User: The site on this target, a phage protein, has just one aromatic residue, a phenylalanine on a largely helical surface. What makes a minibinder better suited to it?

The target is: MANKEILVQRLMLKGFIAEAEIEDEVEDFRAQFQMIINQAKELGDKEHSAVIMAMTLIGLDLADESGV

The starting binder is: SPISELALTIAIIIAHIAMNIALVKFLEKYAKEKGSEIAKELIKVTKRLVSQAIDQMDAIKEEAEENGEGDSQARQLFEIYRQIKREFEREVQ

Predicted structure:
């Protein structure tokens, strides 16, 4: 159930990114975030937990903002 | 790991919900200012995903309470979840 909706969201988000003409910029940032996550995983469980907590804090800050 | 498996699961779902709320807020502004049918449809899908994540989290919370789990990390994260759930309910209206 959730996997199908995530697939739909991913495809629609890629379409939006293309419409907005920001594909290259989005991929540049996505790759940097993925590299940070991967580096934390390689360092150990503590660092992996820390990057998850950091992402959670960022998500909360973004949700609290209006119009950015 | 210094963080319990339950607490880590809760944090991942909070991050998912929070980031999707931020996405909805951004897309709503974009659709009003620029007009975008893709953005409007993406908002609908995103809200459904948040609703599903809320149902999942509510089930996790109910199960934890039934089992008498005293994990203080999970309890603190459930409070954060309550706040972000309230914000989503406000946004859905």
């Amino acid at each position: 159930m959730a996997n199908k909706e995530i697939l739909v969201q991913r495809l629609m988000l890629k379409g939006f990114i293309a419409e907005a003409e920001i594909e290259d910029e989005v991929e540049d940032f996505r790759a940097q975030f993925q590299m940070i996550i991967n580096q934390a995983k390689e360092l150990g469980d503590k660092e992996h937990s820390a990057v998850i907590m950091a992402m959670t804090l960022i998500g909360l800050d973004l949700a609290d903002e209006s119009g950015v | 790991s210094p963080i319990s498996e339950l607490a880590l699961t809760i944090a991942i779902i909070i991050a998912h919900i929070a980031m999707n709320i931020a996405l909805v807020k951004f897309l709503e502004k974009y659709a009003k200012e620029k007009g975008s049918e893709i953005a409007k449809e993406l908002i609908k899908v995103t809200k459904r995903l948040v609703s599903q994540a809320i149902d999942q989290m509510d089930a996790i919370k109910e199960e934890a309470e039934e089992n008498g789990e005293g994990d203080s990390q999970a309890r603190q994260l459930f409070e954060i979840y309550r706040q972000i759930k309230r914000e989503f309910e406000r946004e859905v209206q």

Model: Each trial mutates the best design so far, the parent, and is compared with it. All structures and binding effects here come from computation, not from laboratory measurement.

User: Is predicted binding worse or better with A15S+K25M?

Model: Neither; it is about the same, so the parent stays. In the binder's first helix, position 15 gains a hydroxyl and position 25 loses its charge. Neither design settles into a reliable pose, so there are no contacts to compare.

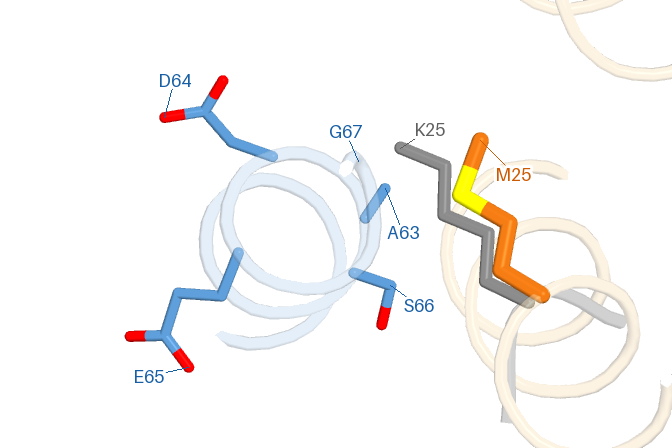
K25M near target Ala63, Asp64, Glu65, Ser66 and Gly67, with the old side chain gray, the new one orange and target residues blue. Throughout, dashed lines are the polar contacts of just the one model drawn; some don't hold up in repeat predictions, and the text doesn't count them.

User: How does L8F+L49K affect the modelled bound state?

Model: It is destabilised, and the pair is dropped. An aromatic ring enters the first helix and a charge enters the second. With the pose still uncertain, neither can be singled out.

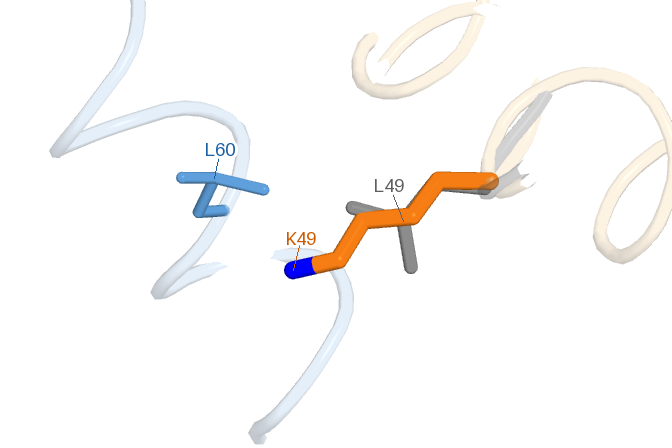
L49K and target Leu60, with the old binder laid onto the new pose.

User: Is the predicted effect of I80T on affinity positive, negative or null?

Model: Positive, and this becomes the parent. A well-defined pose now appears, with Thr80 of the binder's third helix against target Leu60. Threonine is smaller and more polar than isoleucine but keeps a methyl that can meet a leucine. That contact alone doesn't explain why the complex settles.

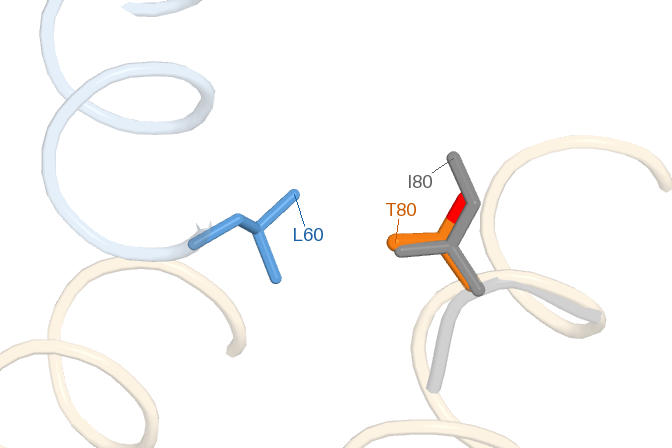
I80T with target Leu60.

User: Is the L8A variant expected to bind more strongly or more weakly than the parent?

Model: About on par, so Leu8 stays. This first-helix leucine rests on target Ser49 and Ile52, while alanine makes no lasting contact. Binder Ala11 also loses target Met53, and binder Ile12 loses Ile52. Binder Pro2 picks up Ser49, which may partly compensate.

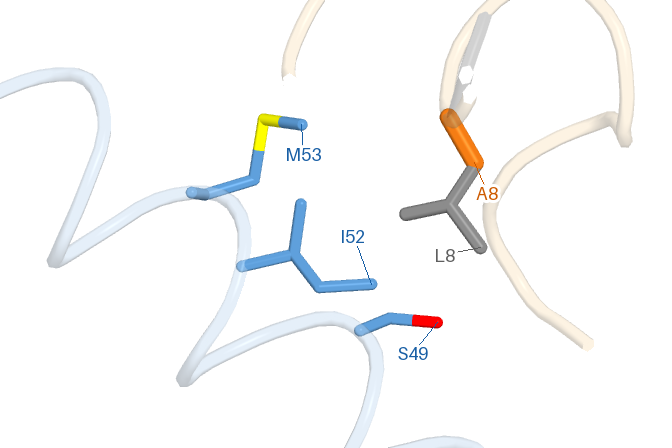
L8A with target Ser49, Ile52 and Met53.

User: Say we introduce V45F. Predicted gain, loss or no real change?

Model: No real change, and it isn't kept. Val45, in the second helix, lies against target Val8, Gln9 and Met12. The ring keeps these and reaches Glu5, but binder Glu41, Leu42 and Leu49 lose target Met12, Gln9 and Ile6 respectively. The extra bulk seems to trade one contact for another.

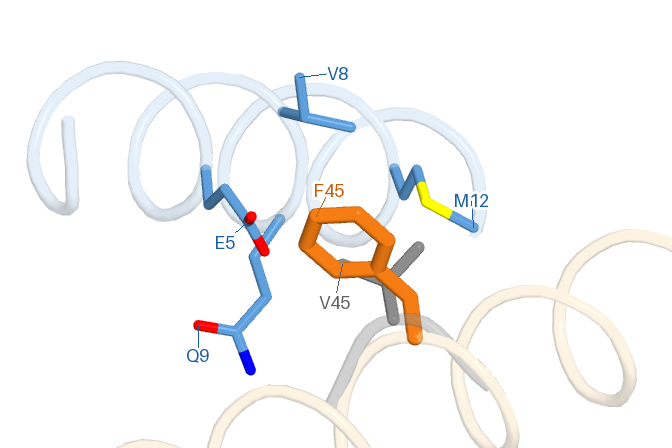
V45F with target Glu5, Val8, Gln9 and Met12.

User: Does I21V make modelled binding worse or better?

Model: Neither, so the parent stands. Both side chains touch target Ala63 from the first helix, suggesting that isoleucine's extra carbon matters little. Binder Leu8 slips off target Ile52 without evident cost.

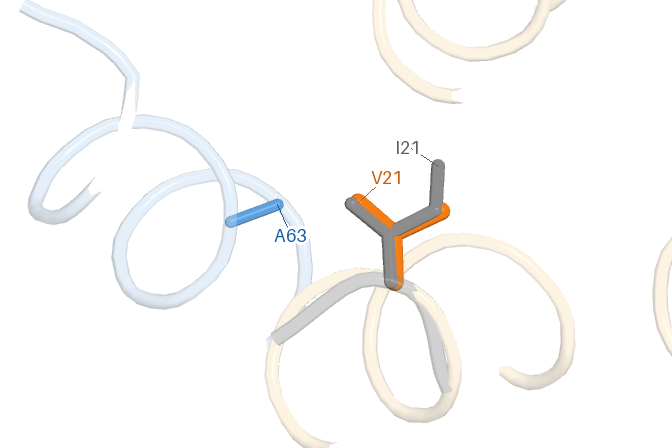
I21V with target Ala63.

User: What does V45I+L49Y do to the predicted bound state?

Model: It is greatly destabilised, and the pair is discarded. In the parent's second helix, Val45 covers target Val8, Gln9 and Met12, while Leu49 meets Glu5, Ile6 and Gln9. With both enlarged, no reliable pose remains. Position 45 tolerates phenylalanine, so tyrosine is the likelier cause, though this trial cannot separate them.

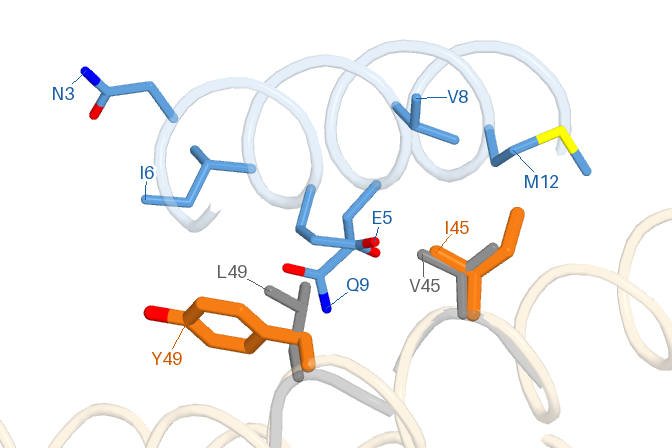
V45I+L49Y with target Asn3, Glu5, Ile6, Val8, Gln9 and Met12.

User: Is A18K positive, negative or null for computed affinity?

Model: Strongly negative, so Ala18 stays. This first-helix alanine sits against target Gly59 and Leu60, and with lysine the pose becomes uncertain. Glycine lets a neighbouring helix come very close, probably leaving no room for a long, charged side chain.

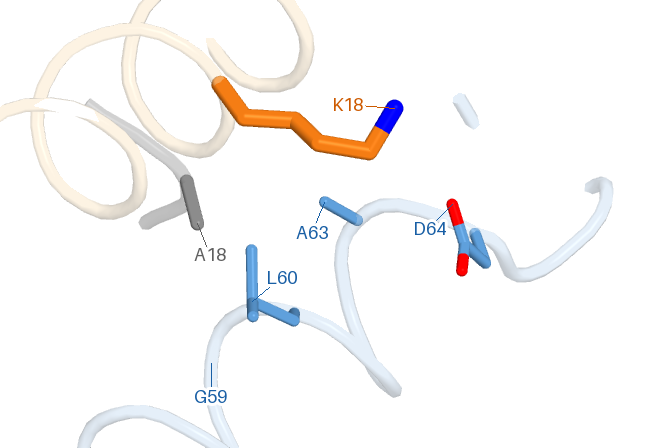
A18K with target Gly59, Leu60, Ala63 and Asp64.

User: Is L49F predicted to give a stronger or weaker binder?

Model: Much weaker, and it is dropped. Leucine's fit against target Glu5, Ile6 and Gln9 gives way to an ill-defined complex. An aromatic ring here is damaging by itself, perhaps because it is too broad and rigid, which supports the suspicion about tyrosine.

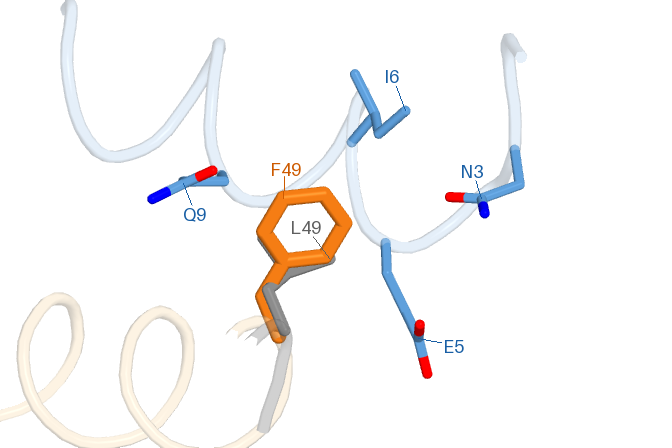
L49F with target Asn3, Glu5, Ile6 and Gln9.

User: Suppose we make A18I. Gain, loss or no real change in modelled binding?

Model: A large loss, leaving the parent as it is. Alanine's close approach to target Gly59 and Leu60 again gives way to an uncertain pose. Isoleucine is uncharged, so size looks like the problem it shares with lysine.

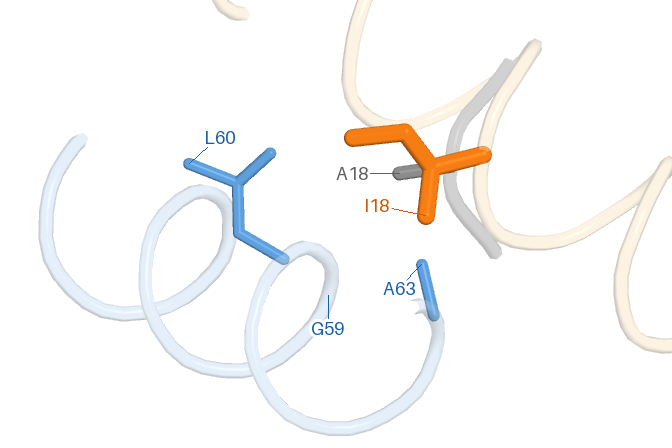
A18I with target Gly59, Leu60 and Ala63.

User: With E41G, is predicted binding worse or better?

Model: Better, and it is carried forward. Glu41, in the second helix, leans on target Met12, whereas glycine only grazes it. Removing a carboxylate from beside a greasy methionine may help, but no new contact explains the gain.

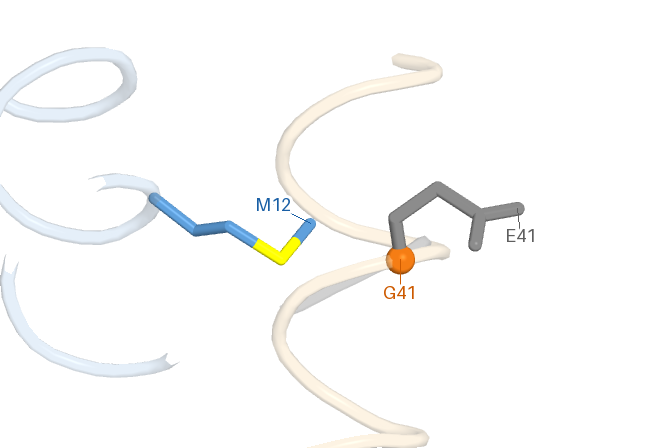
E41G with target Met12.

User: How would you characterise the impact of I38T on the computed bound state?

Model: It is sharply destabilised, so Ile38 stays. From the second helix, isoleucine spans target Gly15, Phe16 and Glu19. Threonine keeps Phe16 and hydrogen-bonds to Glu19 but loses Gly15. Binder Glu87 also moves away from the like charge of target Asp64. Apparently neither polar benefit makes up for the reduced nonpolar cover.

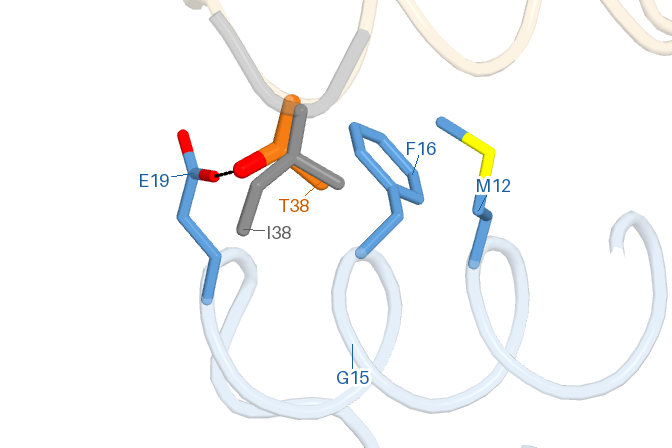
I38T with target Met12, Gly15, Phe16 and Glu19.

User: Is the expected effect of A15L on affinity positive, negative or null?

Model: Positive, and it joins the parent. In the first helix, alanine reaches only target Thr56, while leucine also reaches Met55. Binder Met19 gains target Leu62 as well. The longer side chain plausibly buries hydrophobic surface that alanine leaves open.

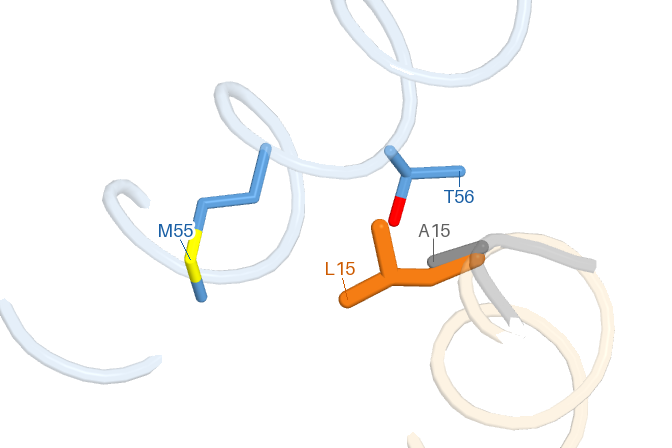
A15L with target Met55 and Thr56.

User: Is the L27E variant a stronger or weaker binder in the predictions?

Model: Far weaker, and it is set aside. Leu27, in the first helix, lies against target Phe16, and with glutamate the binder has no dependable placement. Burying a charge against that ring is probably costly.

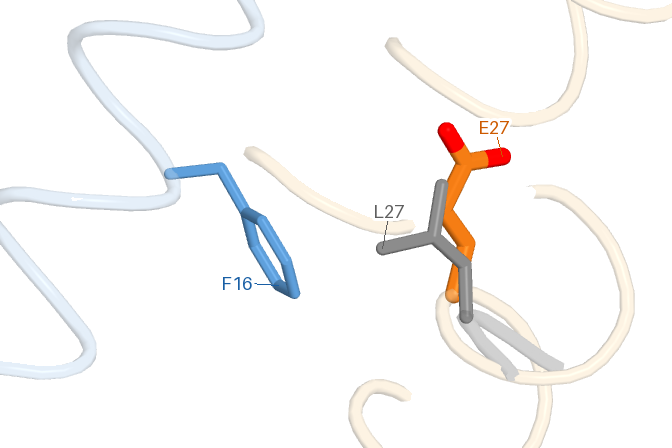
L27E with target Phe16.

User: Say we put in A39L. Predicted gain, loss or no real change?

Model: A large loss, so Ala39 stays. Both residues touch target Phe16 from the second helix. With leucine, however, binder Ile38 loses target Gly15 and Phe16, and binder Ser36 loses its hydrogen bond to target Glu19. The larger side chain seems to lever its neighbours away.

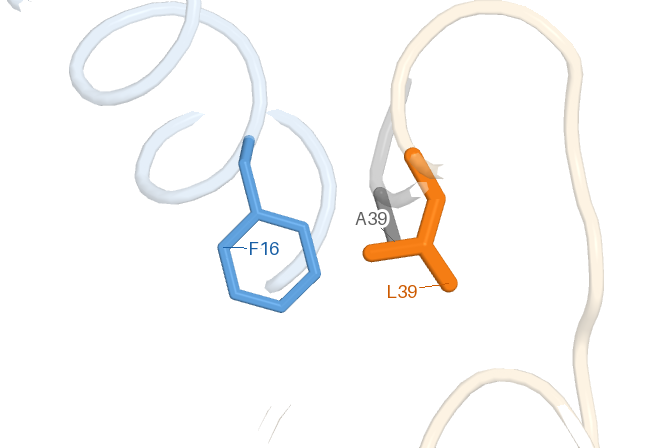
A39L with target Phe16.

User: Is modelled binding worse or better with A7S+A39L?

Model: Much worse, and neither is kept. In the parent, first-helix Ala7 brushes target Met53 and Ala39 meets Phe16; the variant has no clear pose. A39L is harmful alone, so serine offers no rescue, and its own effect is unknown.

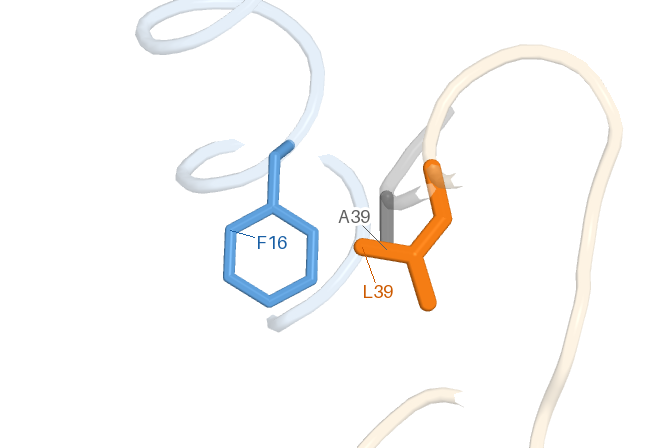
A39L with target Phe16.

User: What is the predicted impact of E87K on the bound state?

Model: It is stabilised, making this the parent. Glu87, in the third helix, puts a negative charge near target Asp64. Lysine forms a salt bridge with that aspartate and lies along it and Ala63. Turning repulsion into attraction is the likely reason.

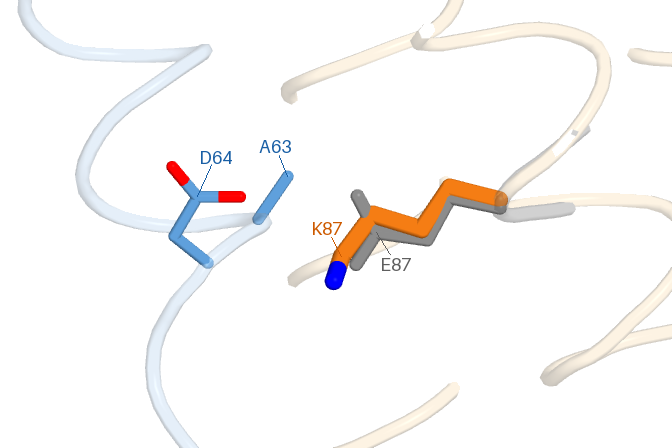
E87K with target Ala63 and Asp64.

User: Is A18S+A53Y positive, negative or null for computed affinity?

Model: Positive, and both are kept. Ser18 retains alanine's contacts with target Gly59 and Leu60, consistent with a spot that needs a small residue. In the second helix, Ala53 has no persistent partner, while tyrosine just reaches target Ile6. Binder Phe26 also gains target Val68. Neither mutation appears alone, so the credit can't be divided.

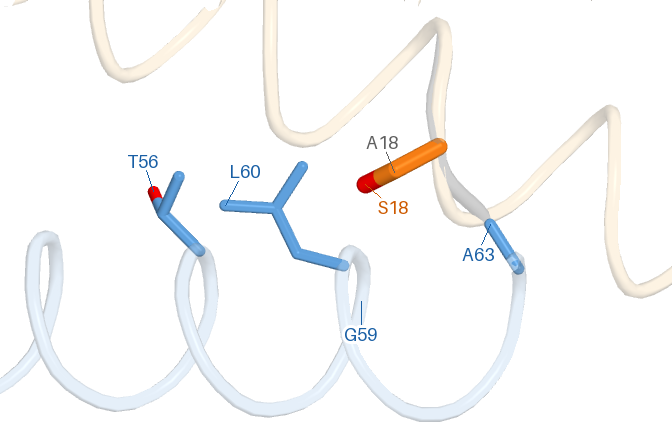
A18S with target Thr56, Gly59, Leu60 and Ala63.

User: Which design comes out best overall?

Model: The one carrying I80T+E41G+A15L+E87K+A18S+A53Y. It has a well-defined modelled interface and is predicted to bind far better than the start.

Its sequence is: SPISELALTIAIIILHISMNIALVKFLEKYAKEKGSEIAKGLIKVTKRLVSQYIDQMDAIKEEAEENGEGDSQARQLFETYRQIKRKFEREVQ

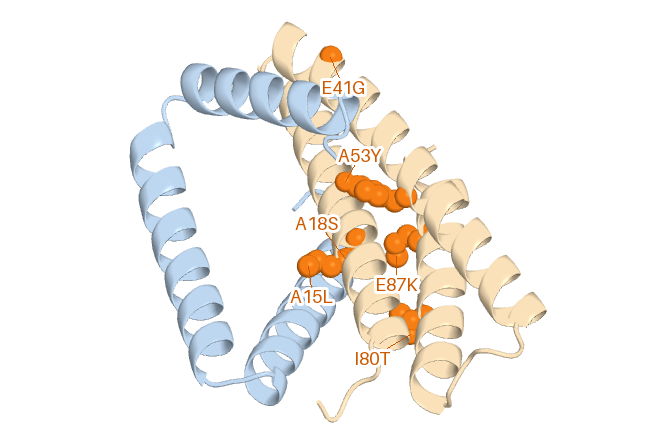
The whole final complex, with the target pale blue, the binder pale orange and side chains that differ from the start as orange spheres.

User: So what does this target want from a binder?

Model: The predictions favor nonpolar side chains of matched size around target Phe16. Binder Phe26, Leu27, Tyr30, Ile38 and Ala39 surround that ring, with a charge at 27, threonine at 38 and leucine at 39 all disfavored.

Along the target's first helix, binder Leu42, Val45 and Leu49 supply the packing. Position 45 tolerates a ring, but 49 does better with leucine, and glycine is preferred to glutamate at 41, beside target Met12.

On the neighbouring target helix, the predictions favor binder Leu15 against Met55 and Thr56, alanine or serine at 18 against Gly59 and Leu60, and Thr80 beside Leu60. Binder positions 8 and 21 tolerate shorter side chains.

Polar partners complete the modelled interface: binder Lys87 with target Asp64, binder Ser36 with Glu19, binder Arg48 with Glu5, and binder Asn20 and Thr46 with Gln9. Of these, only Lys87 is tested directly. Above all, the predictions favor avoiding bulk at binder positions 18 and 39, aromatics at 49, reduced nonpolar cover of target Phe16, and a negative charge facing target Asp64.